# Reshaping a nanobody against a Persicobacter beta-lactamase

The nanobody studied here covers a patch of a Persicobacter beta-lactamase where phenylalanine-rich strands lie beside loops carrying lysine and arginine. The binder meets this surface with its three complementarity-determining loops, CDR1 to CDR3. All structures and effects described here are computed, and none comes from a binding measurement.

Target sequence, possibly a single domain: MPTFATFLLLLFFGLPAFTQNIKISDHVFLSPINEHTYLHVSFHEFEGFGKVASNGLLVIKNGKALLVDTPADEPTTIELYDYITSELNAQVTTLIIGHYHADCMAGMPFLQEKGVETISGSKTSSICKNTGKAQSQRKFKKALNFDFEGSKVDCRYLGGGHTEDNIVVYLPEEKILFGGCLVKSLSSKNLGNTEDADLKAWPKTLNKVEKTFPMSKIVIPGHGRSGGMDLILHSMDLLKNHKK

Starting nanobody: QVQLVESGGGSVQAGGSLRLSCAASGTTDGLDTFGWFRQAPGKEREGVAALEREFDLTYYADSVKGRFTVSLDNAKNTVYLQMNSLKPEDTALYYCAADDDGGMVGLNEGFYDYWGQGTQVTVSA

Folding the sequences together gives this model.
């Protein structure tokens, strides 16, 4: 008698590892970095052009959440906020703004209405005041170090670059540097939009970042894939080739 | 080096379907975005559809929405364009494009560093 081959059906029955991307919507995703830390990635559609991704940081500890930057629009910020509160069961307590552009702070007024403490560099606040935009409640000139649920957070203004006001955020225990738009991904072929940039200061600012945070294991650009300290070197190379 | 090779073009009557394939080879591990473009005789090349790999996001030209579907087979490093309800206006040379920057998905030629040679699609009335 012929023996029928039994096909073994492999089914997904276990919980997935927290290393997979989380789709919140067609506009915003979470990319896990480690147990407590996520990249939030949002896509903003520009008419007739396409969708452009922006990175931010999400730290969750003890049922509380810290954000670095918002998505580039309020509806997408609401989607991110609702997911954190409803699905991750965390209270958003803190927002840090990287610089005054929409891909960092478009959602800040909504988060302020929700009682989130908002933090920026003092130059960001000055630009917002001068342009009639909402300001952060807490500001710093050069540095702000604080404790978030047992994790140290080190915010620094090291000079102009992508904008005159851009800051970086460092998590020393995890050795994560959120460089934002000051830092370009390895796949970036140019500086992108430099209309508001300080091209003279930018190389000096990146040198200060490298000197201040030489032990960074993960460096997060404003757009595109994370990497190591080679993103700082790549950004310097793009600036060198941009001169004249 | 990345090489892109399109196939699946041909002739079809209006209302018909075709599936284009684009096989990527070489150093493909870093490719994060894929696009399909087309150029009709005497016209500028235009974007048709795009796909971003990490988040599975797609973007379509208005002229093809609901008729065309872009997809990716990661195991084969092959991107597809399923073209349904074809019209004579879809007659063109179709190009596959790719890039290693996943920060953008769209129909701007400047998003893509790597290009194929094209495959002809002809739709007769």

Residues are numbered sequentially along each chain, without an antibody numbering scheme. At the start, CDR2 rests on the target's F29, V41 and F43, while CDR3 forms backbone hydrogen bonds with its K51 and A53. Binder aspartates pair with target K189 and R225. Every substitution is in the binder, and each variant is built on the best design so far.

## Variant 1: L57->Y, Y59->T and D101->S

Together, L57->Y, Y59->T and D101->S are predicted to reduce affinity sharply. In CDR2, Y57 keeps leucine's contacts with target F29 and F43 and adds K51, but the short T59 loses tyrosine's hold on target E45, G50 and K51. In CDR3, S101 only grazes target S187, where aspartate had rested. No single substitution can be blamed, and the starting design stays.

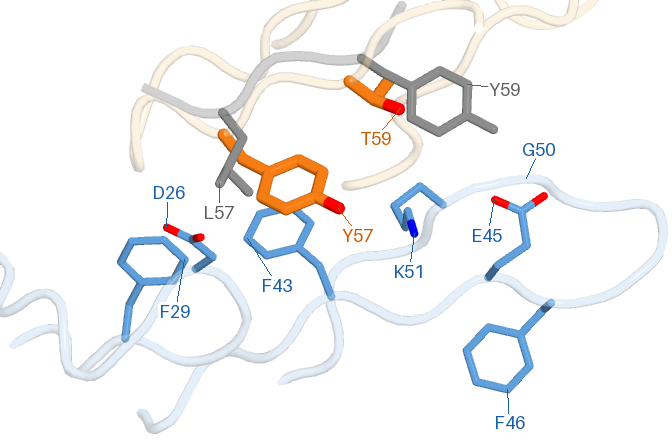
L57->Y and Y59->T near target F29, F43, E45 and K51, with old side chains gray, new ones orange and target residues blue. Each close-up shows one of several predicted models, with close polar atoms joined by dashes; a bond that most other predictions lack is treated as absent in the text.

## Variant 2: L57->V

The L57->V variant is expected to gain a great deal of affinity. Valine touches the same target rings, F29 and F43, with one carbon fewer. Nearby, binder E52 now meets F43 and binder T58 forms a backbone hydrogen bond to target K51, although binder Y59 loses its bond to target E45. The smaller side chain may let CDR2 settle more comfortably on the strands. V57 is carried forward.

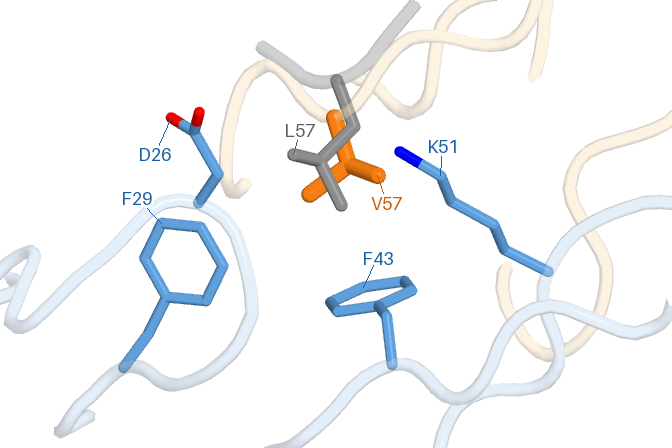
L57->V beside target F29, F43 and K51.

## Variant 3: Y59->W

With Y59->W, the modelled binder is much looser than the best design so far. Tryptophan still lies against target E45, G50 and K51, but lacks the hydrogen bond that tyrosine makes to the backbone of target G48. The bulkier double ring may fit this turn poorly, though the contacts alone do not establish that. Y59 stays.

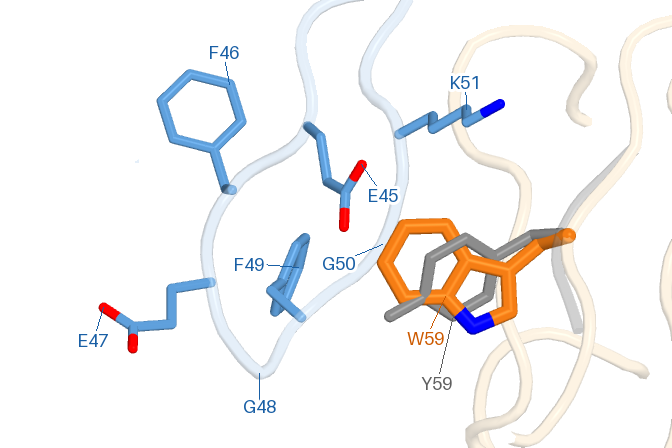
Y59->W beside target E45, G48, G50 and K51.

## Variant 4: F55->M, G102->P and V105->L

The binder bearing F55->M, G102->P and V105->L falls far behind in predicted binding. In CDR2, F55 had nestled among target N21, F29, S31, V41 and F43; methionine keeps only F29 and turns to K23. In CDR3, P102 gains target G224 and R225, while L105 keeps the backbone bond to K51 but leaves F43. Reduced cover of the hydrophobic patch and a stiffer loop are both plausible costs. The set is dropped.

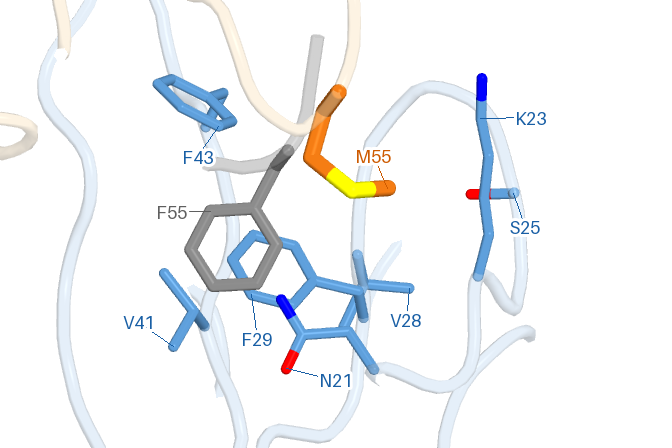
F55->M among target N21, K23, F29, V41 and F43.

## Variant 5: G103->S

For G103->S, computed binding is higher. This CDR3 position keeps its backbone hydrogen bond with target A53, and serine adds contact with target H223. A small side chain may help by filling space or by limiting the flexibility that glycine allows. S103 is carried forward.

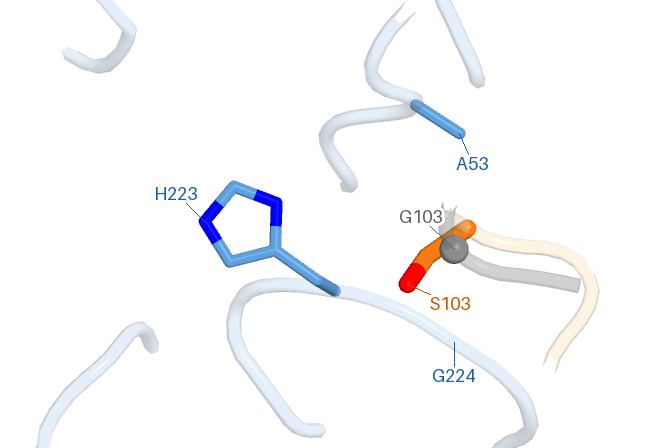
G103->S beside target A53, H223 and G224.

## Variant 6: D100->R, S103->G and F111->D

In CDR3, D100->R, S103->G and F111->D make a combination predicted to reduce affinity. R100 gives up the salt bridge to target K189, G103 loses target H223, and D111 forfeits the aromatic contact with target F49. Undoing the favorable serine probably contributes, but the other effects cannot be separated. None is kept.

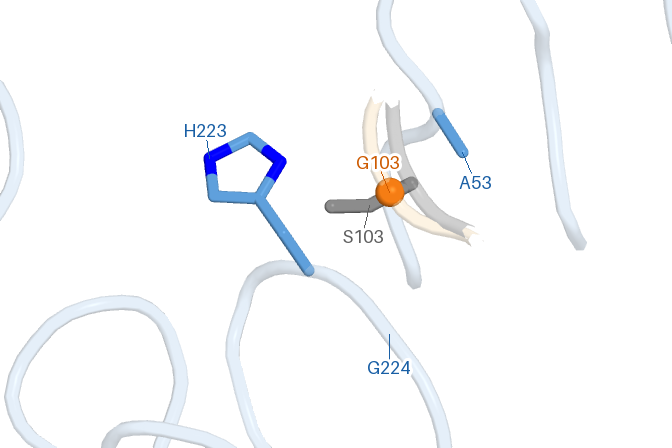
S103->G near target A53, H223 and G224.

## Variant 7: D29->G, F55->I and D113->V

The variant with D29->G, F55->I and D113->V is expected to lose affinity. CDR1 position 29 remains at the margin of target R225. I55 keeps target F29 and F43 but trades N21 and V41 for K23, H27 and V28, and binder V57 slips off F29. In CDR3, V113 cannot keep the salt bridge to target K189. The rearranged CDR2 is one possible cause, and the variant is set aside.

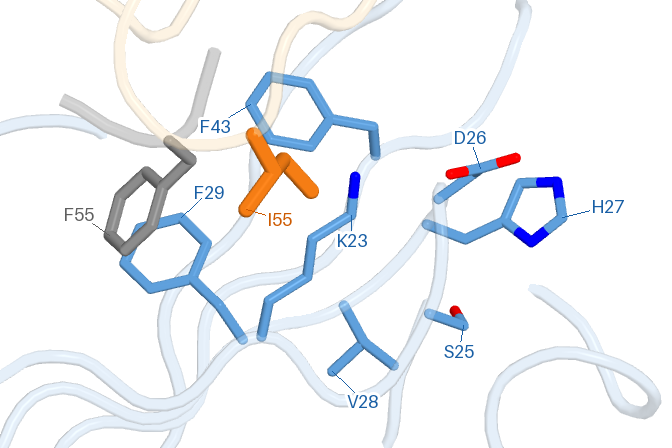
F55->I near target K23, H27, V28, F29 and F43.

## Variant 8: F55->L

F55->L gives a binder modelled as looser than the best design so far. Leucine reaches the same target residues, N21, F29, V41 and F43, while binder E52 loses contact with F43. A flat aromatic ring probably fills this site better than a branched aliphatic chain, even with identical partners. F55 stays.

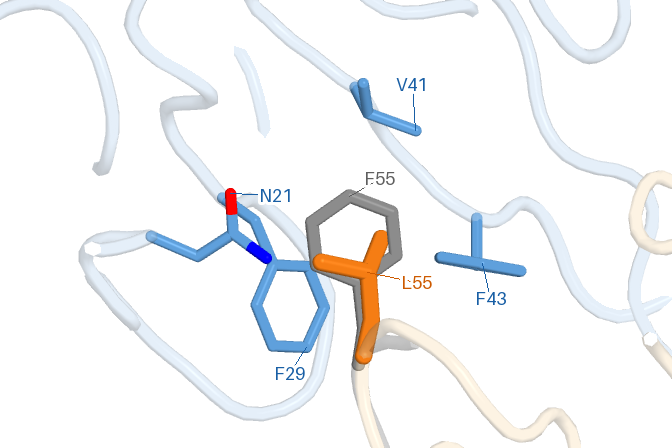
F55->L among target N21, F29, V41 and F43.

## Variant 9: D99->Y, M104->Q and V105->D

The binder bearing D99->Y, M104->Q and V105->D, all in CDR3, is predicted to underperform. Y99 loses the salt bridge to target K189, Q104 leaves target F49 and V52, and D105 leaves target F43 while keeping the backbone bond to K51. Polar groups are poor partners for hydrophobic surface, which may explain part of the loss. All three are discarded.

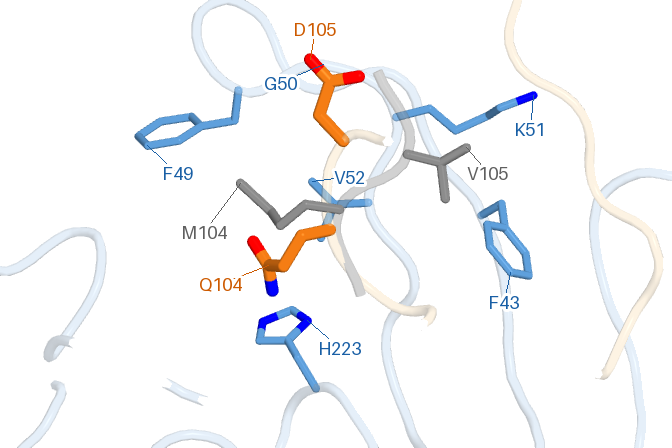
V105->D and M104->Q near target F43, F49, K51 and V52.

## Variant 10: G106->T

For G106->T in CDR3, computed binding is about steady. Glycine hardly reaches the target, whereas threonine rests on target F49 and hydrogen-bonds to its backbone. Binder F111 loses its own contact with F49, however, so gain and loss may cancel. G106 stays.

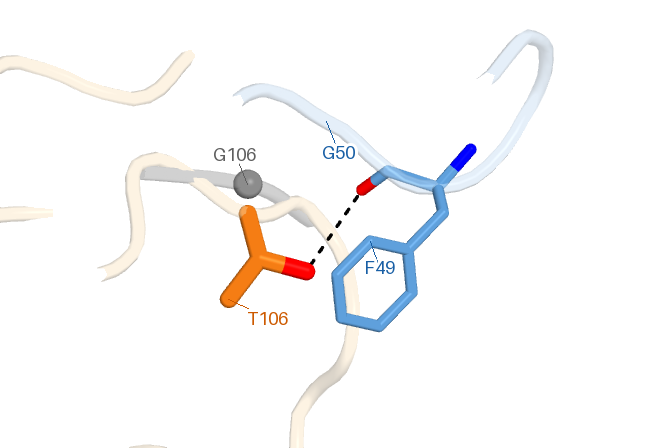
G106->T beside target F49 and G50.

## Variant 11: E52->H, M104->I and D113->S

Taken together, E52->H, M104->I and D113->S are predicted to enhance affinity. H52 in CDR2 touches target F43 as glutamate did, and I104 keeps target F49 but releases V52. S113 gives up a salt bridge to target K189, and binder S103 loses target H223. These contacts do not explain the gain, although a histidine ring may suit F43 better than a carboxylate. All three are carried forward, with no individual credit.

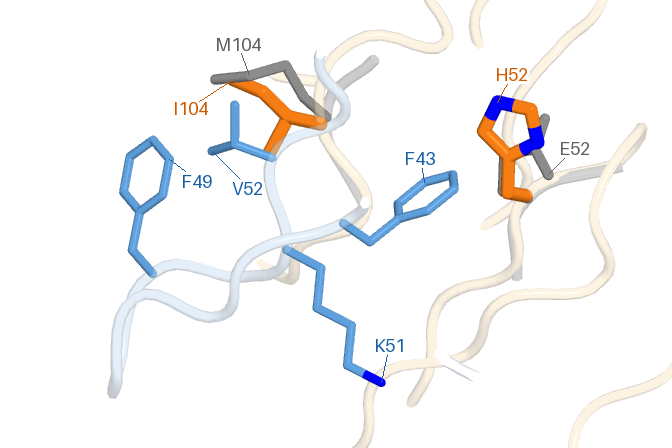
M104->I and E52->H near target F43, F49, K51 and V52.

## Variant 12: D29->S, D32->G and D100->P

The variant with D29->S, D32->G and D100->P is expected to keep roughly the same affinity. S29 stays peripheral, G32 in CDR1 loses the salt bridge to target R225, and P100 loses the one to target K189. Binder D101 gains a hydrogen bond to target S187. The charge pairs may be worth little because water competes for them. The design is left unchanged.

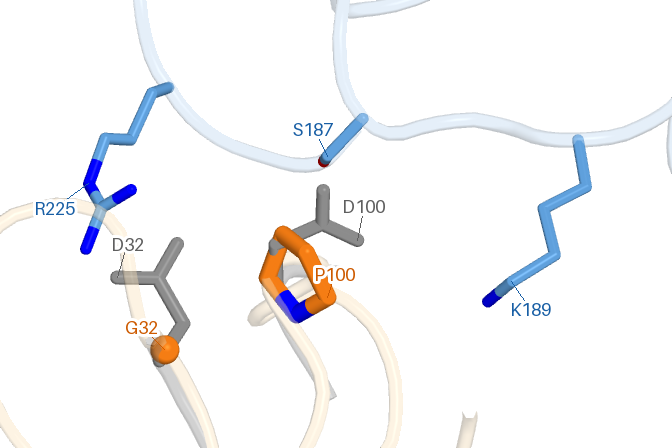
D100->P and D32->G near target S187, K189 and R225.

## Variant 13: F55->I

With F55->I alone, the modelled binder is far looser. Isoleucine retains target F29 and F43 but loses N21 and V41. New contacts from binder V57 to target K51 and binder S103 to target H223 do not compensate. As with leucine, the result suggests that the site needs the breadth of an aromatic ring. F55 is retained.

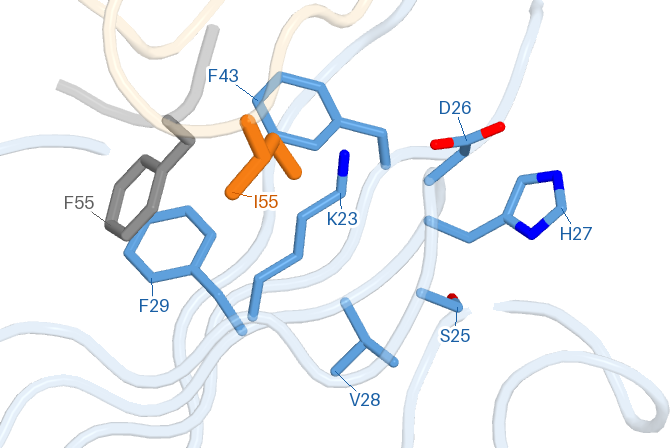
F55->I beside target K23, F29 and F43.

## Variant 14: D32->E

The binder bearing D32->E is predicted to perform like the best design so far. Glutamate preserves the salt bridge to target R225, and its longer chain also leans against that arginine. The position appears tolerant, consistent with the glycine in variant 12. D32 stays.

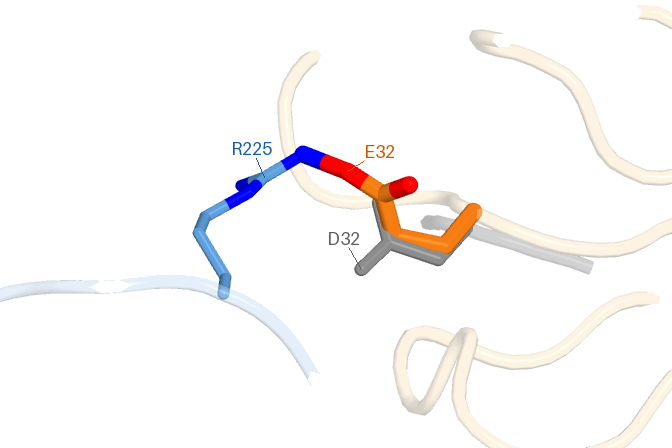
D32->E beside target R225.

## Variant 15: D29->I

For D29->I, computed binding is essentially steady. Both side chains merely brush target R225, so exchanging charge for hydrophobic bulk probably has little to act on. D29 stays.

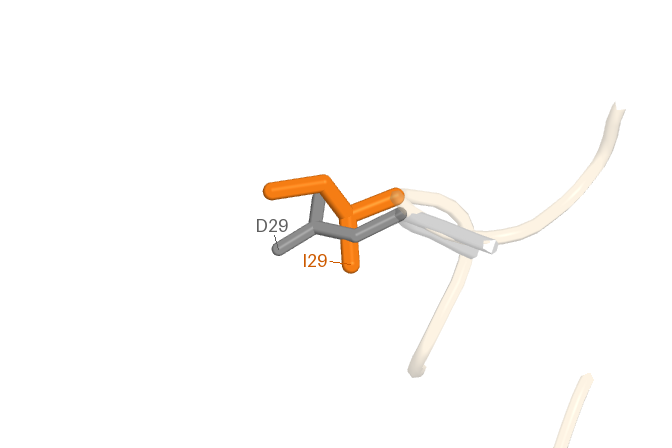
D29->I, with no target residue close enough to be drawn.

## Variant 16: Y59->L

Y59->L is predicted to be roughly neutral for affinity. Leucine makes only glancing contact with target E45, G50 and K51 and has no hydrogen bond to G48. That bond therefore seems dispensable here, which makes excess bulk the likelier explanation for tryptophan's result. Y59 is kept.

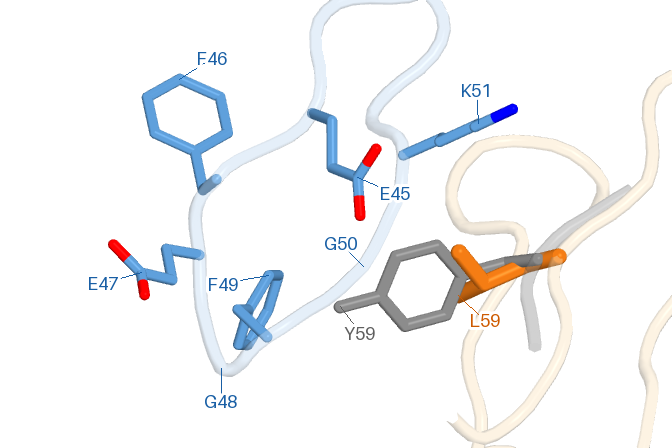
Y59->L near target E45, G48, G50 and K51.

## Variant 17: D100->K

The D100->K variant is expected to hold its affinity. Lysine loses the salt bridge to target K189 but keeps the backbone hydrogen bond to target S187. Tolerance of a charge reversal suggests that this side chain contributes little. D100 stays.

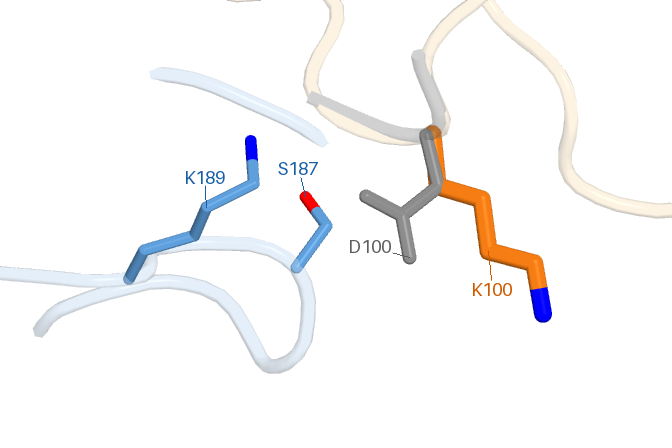
D100->K beside target S187 and K189.

## The resulting design

The best design overall carries E52->H, L57->V, G103->S, M104->I and D113->S. It is predicted to bind far better than the starting nanobody, with a confidently modelled interface.

Final sequence: QVQLVESGGGSVQAGGSLRLSCAASGTTDGLDTFGWFRQAPGKEREGVAALHREFDVTYYADSVKGRFTVSLDNAKNTVYLQMNSLKPEDTALYYCAADDDGSIVGLNEGFYSYWGQGTQVTVSA

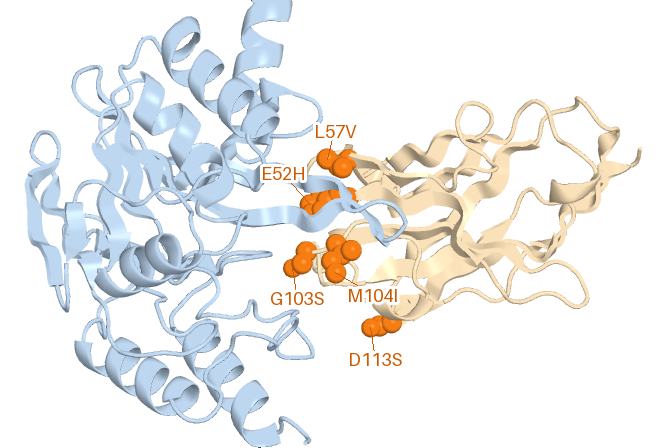
The final complex, with the target pale blue, the binder pale orange and side chains that differ from the start as orange spheres.

## What this target wants from a binder

The predictions favor a close fit between CDR2 and the target's F29, V41 and F43. Binder position 55 does best with phenylalanine and position 57 with compact valine. Position 59 accepts tyrosine or leucine. In CDR3, they favor serine over glycine at 103, with backbone hydrogen bonds from binder 103 and 105 to target A53 and K51. Hydrophobic residues at binder 104, 105 and 111 cover target F43 and F49, although their individual worth is untested, as is that of H52 and S113.

Charge pairing looks less important: binder positions 29, 32 and 100 tolerate varied side chains, and the salt bridge from 113 can be lost in an improved design. The one from binder D99 is never tested alone. The predictions argue against aliphatic replacements at 55, tryptophan at 59 and, less certainly, polar or acidic side chains where CDR3 meets the target's aromatic rings.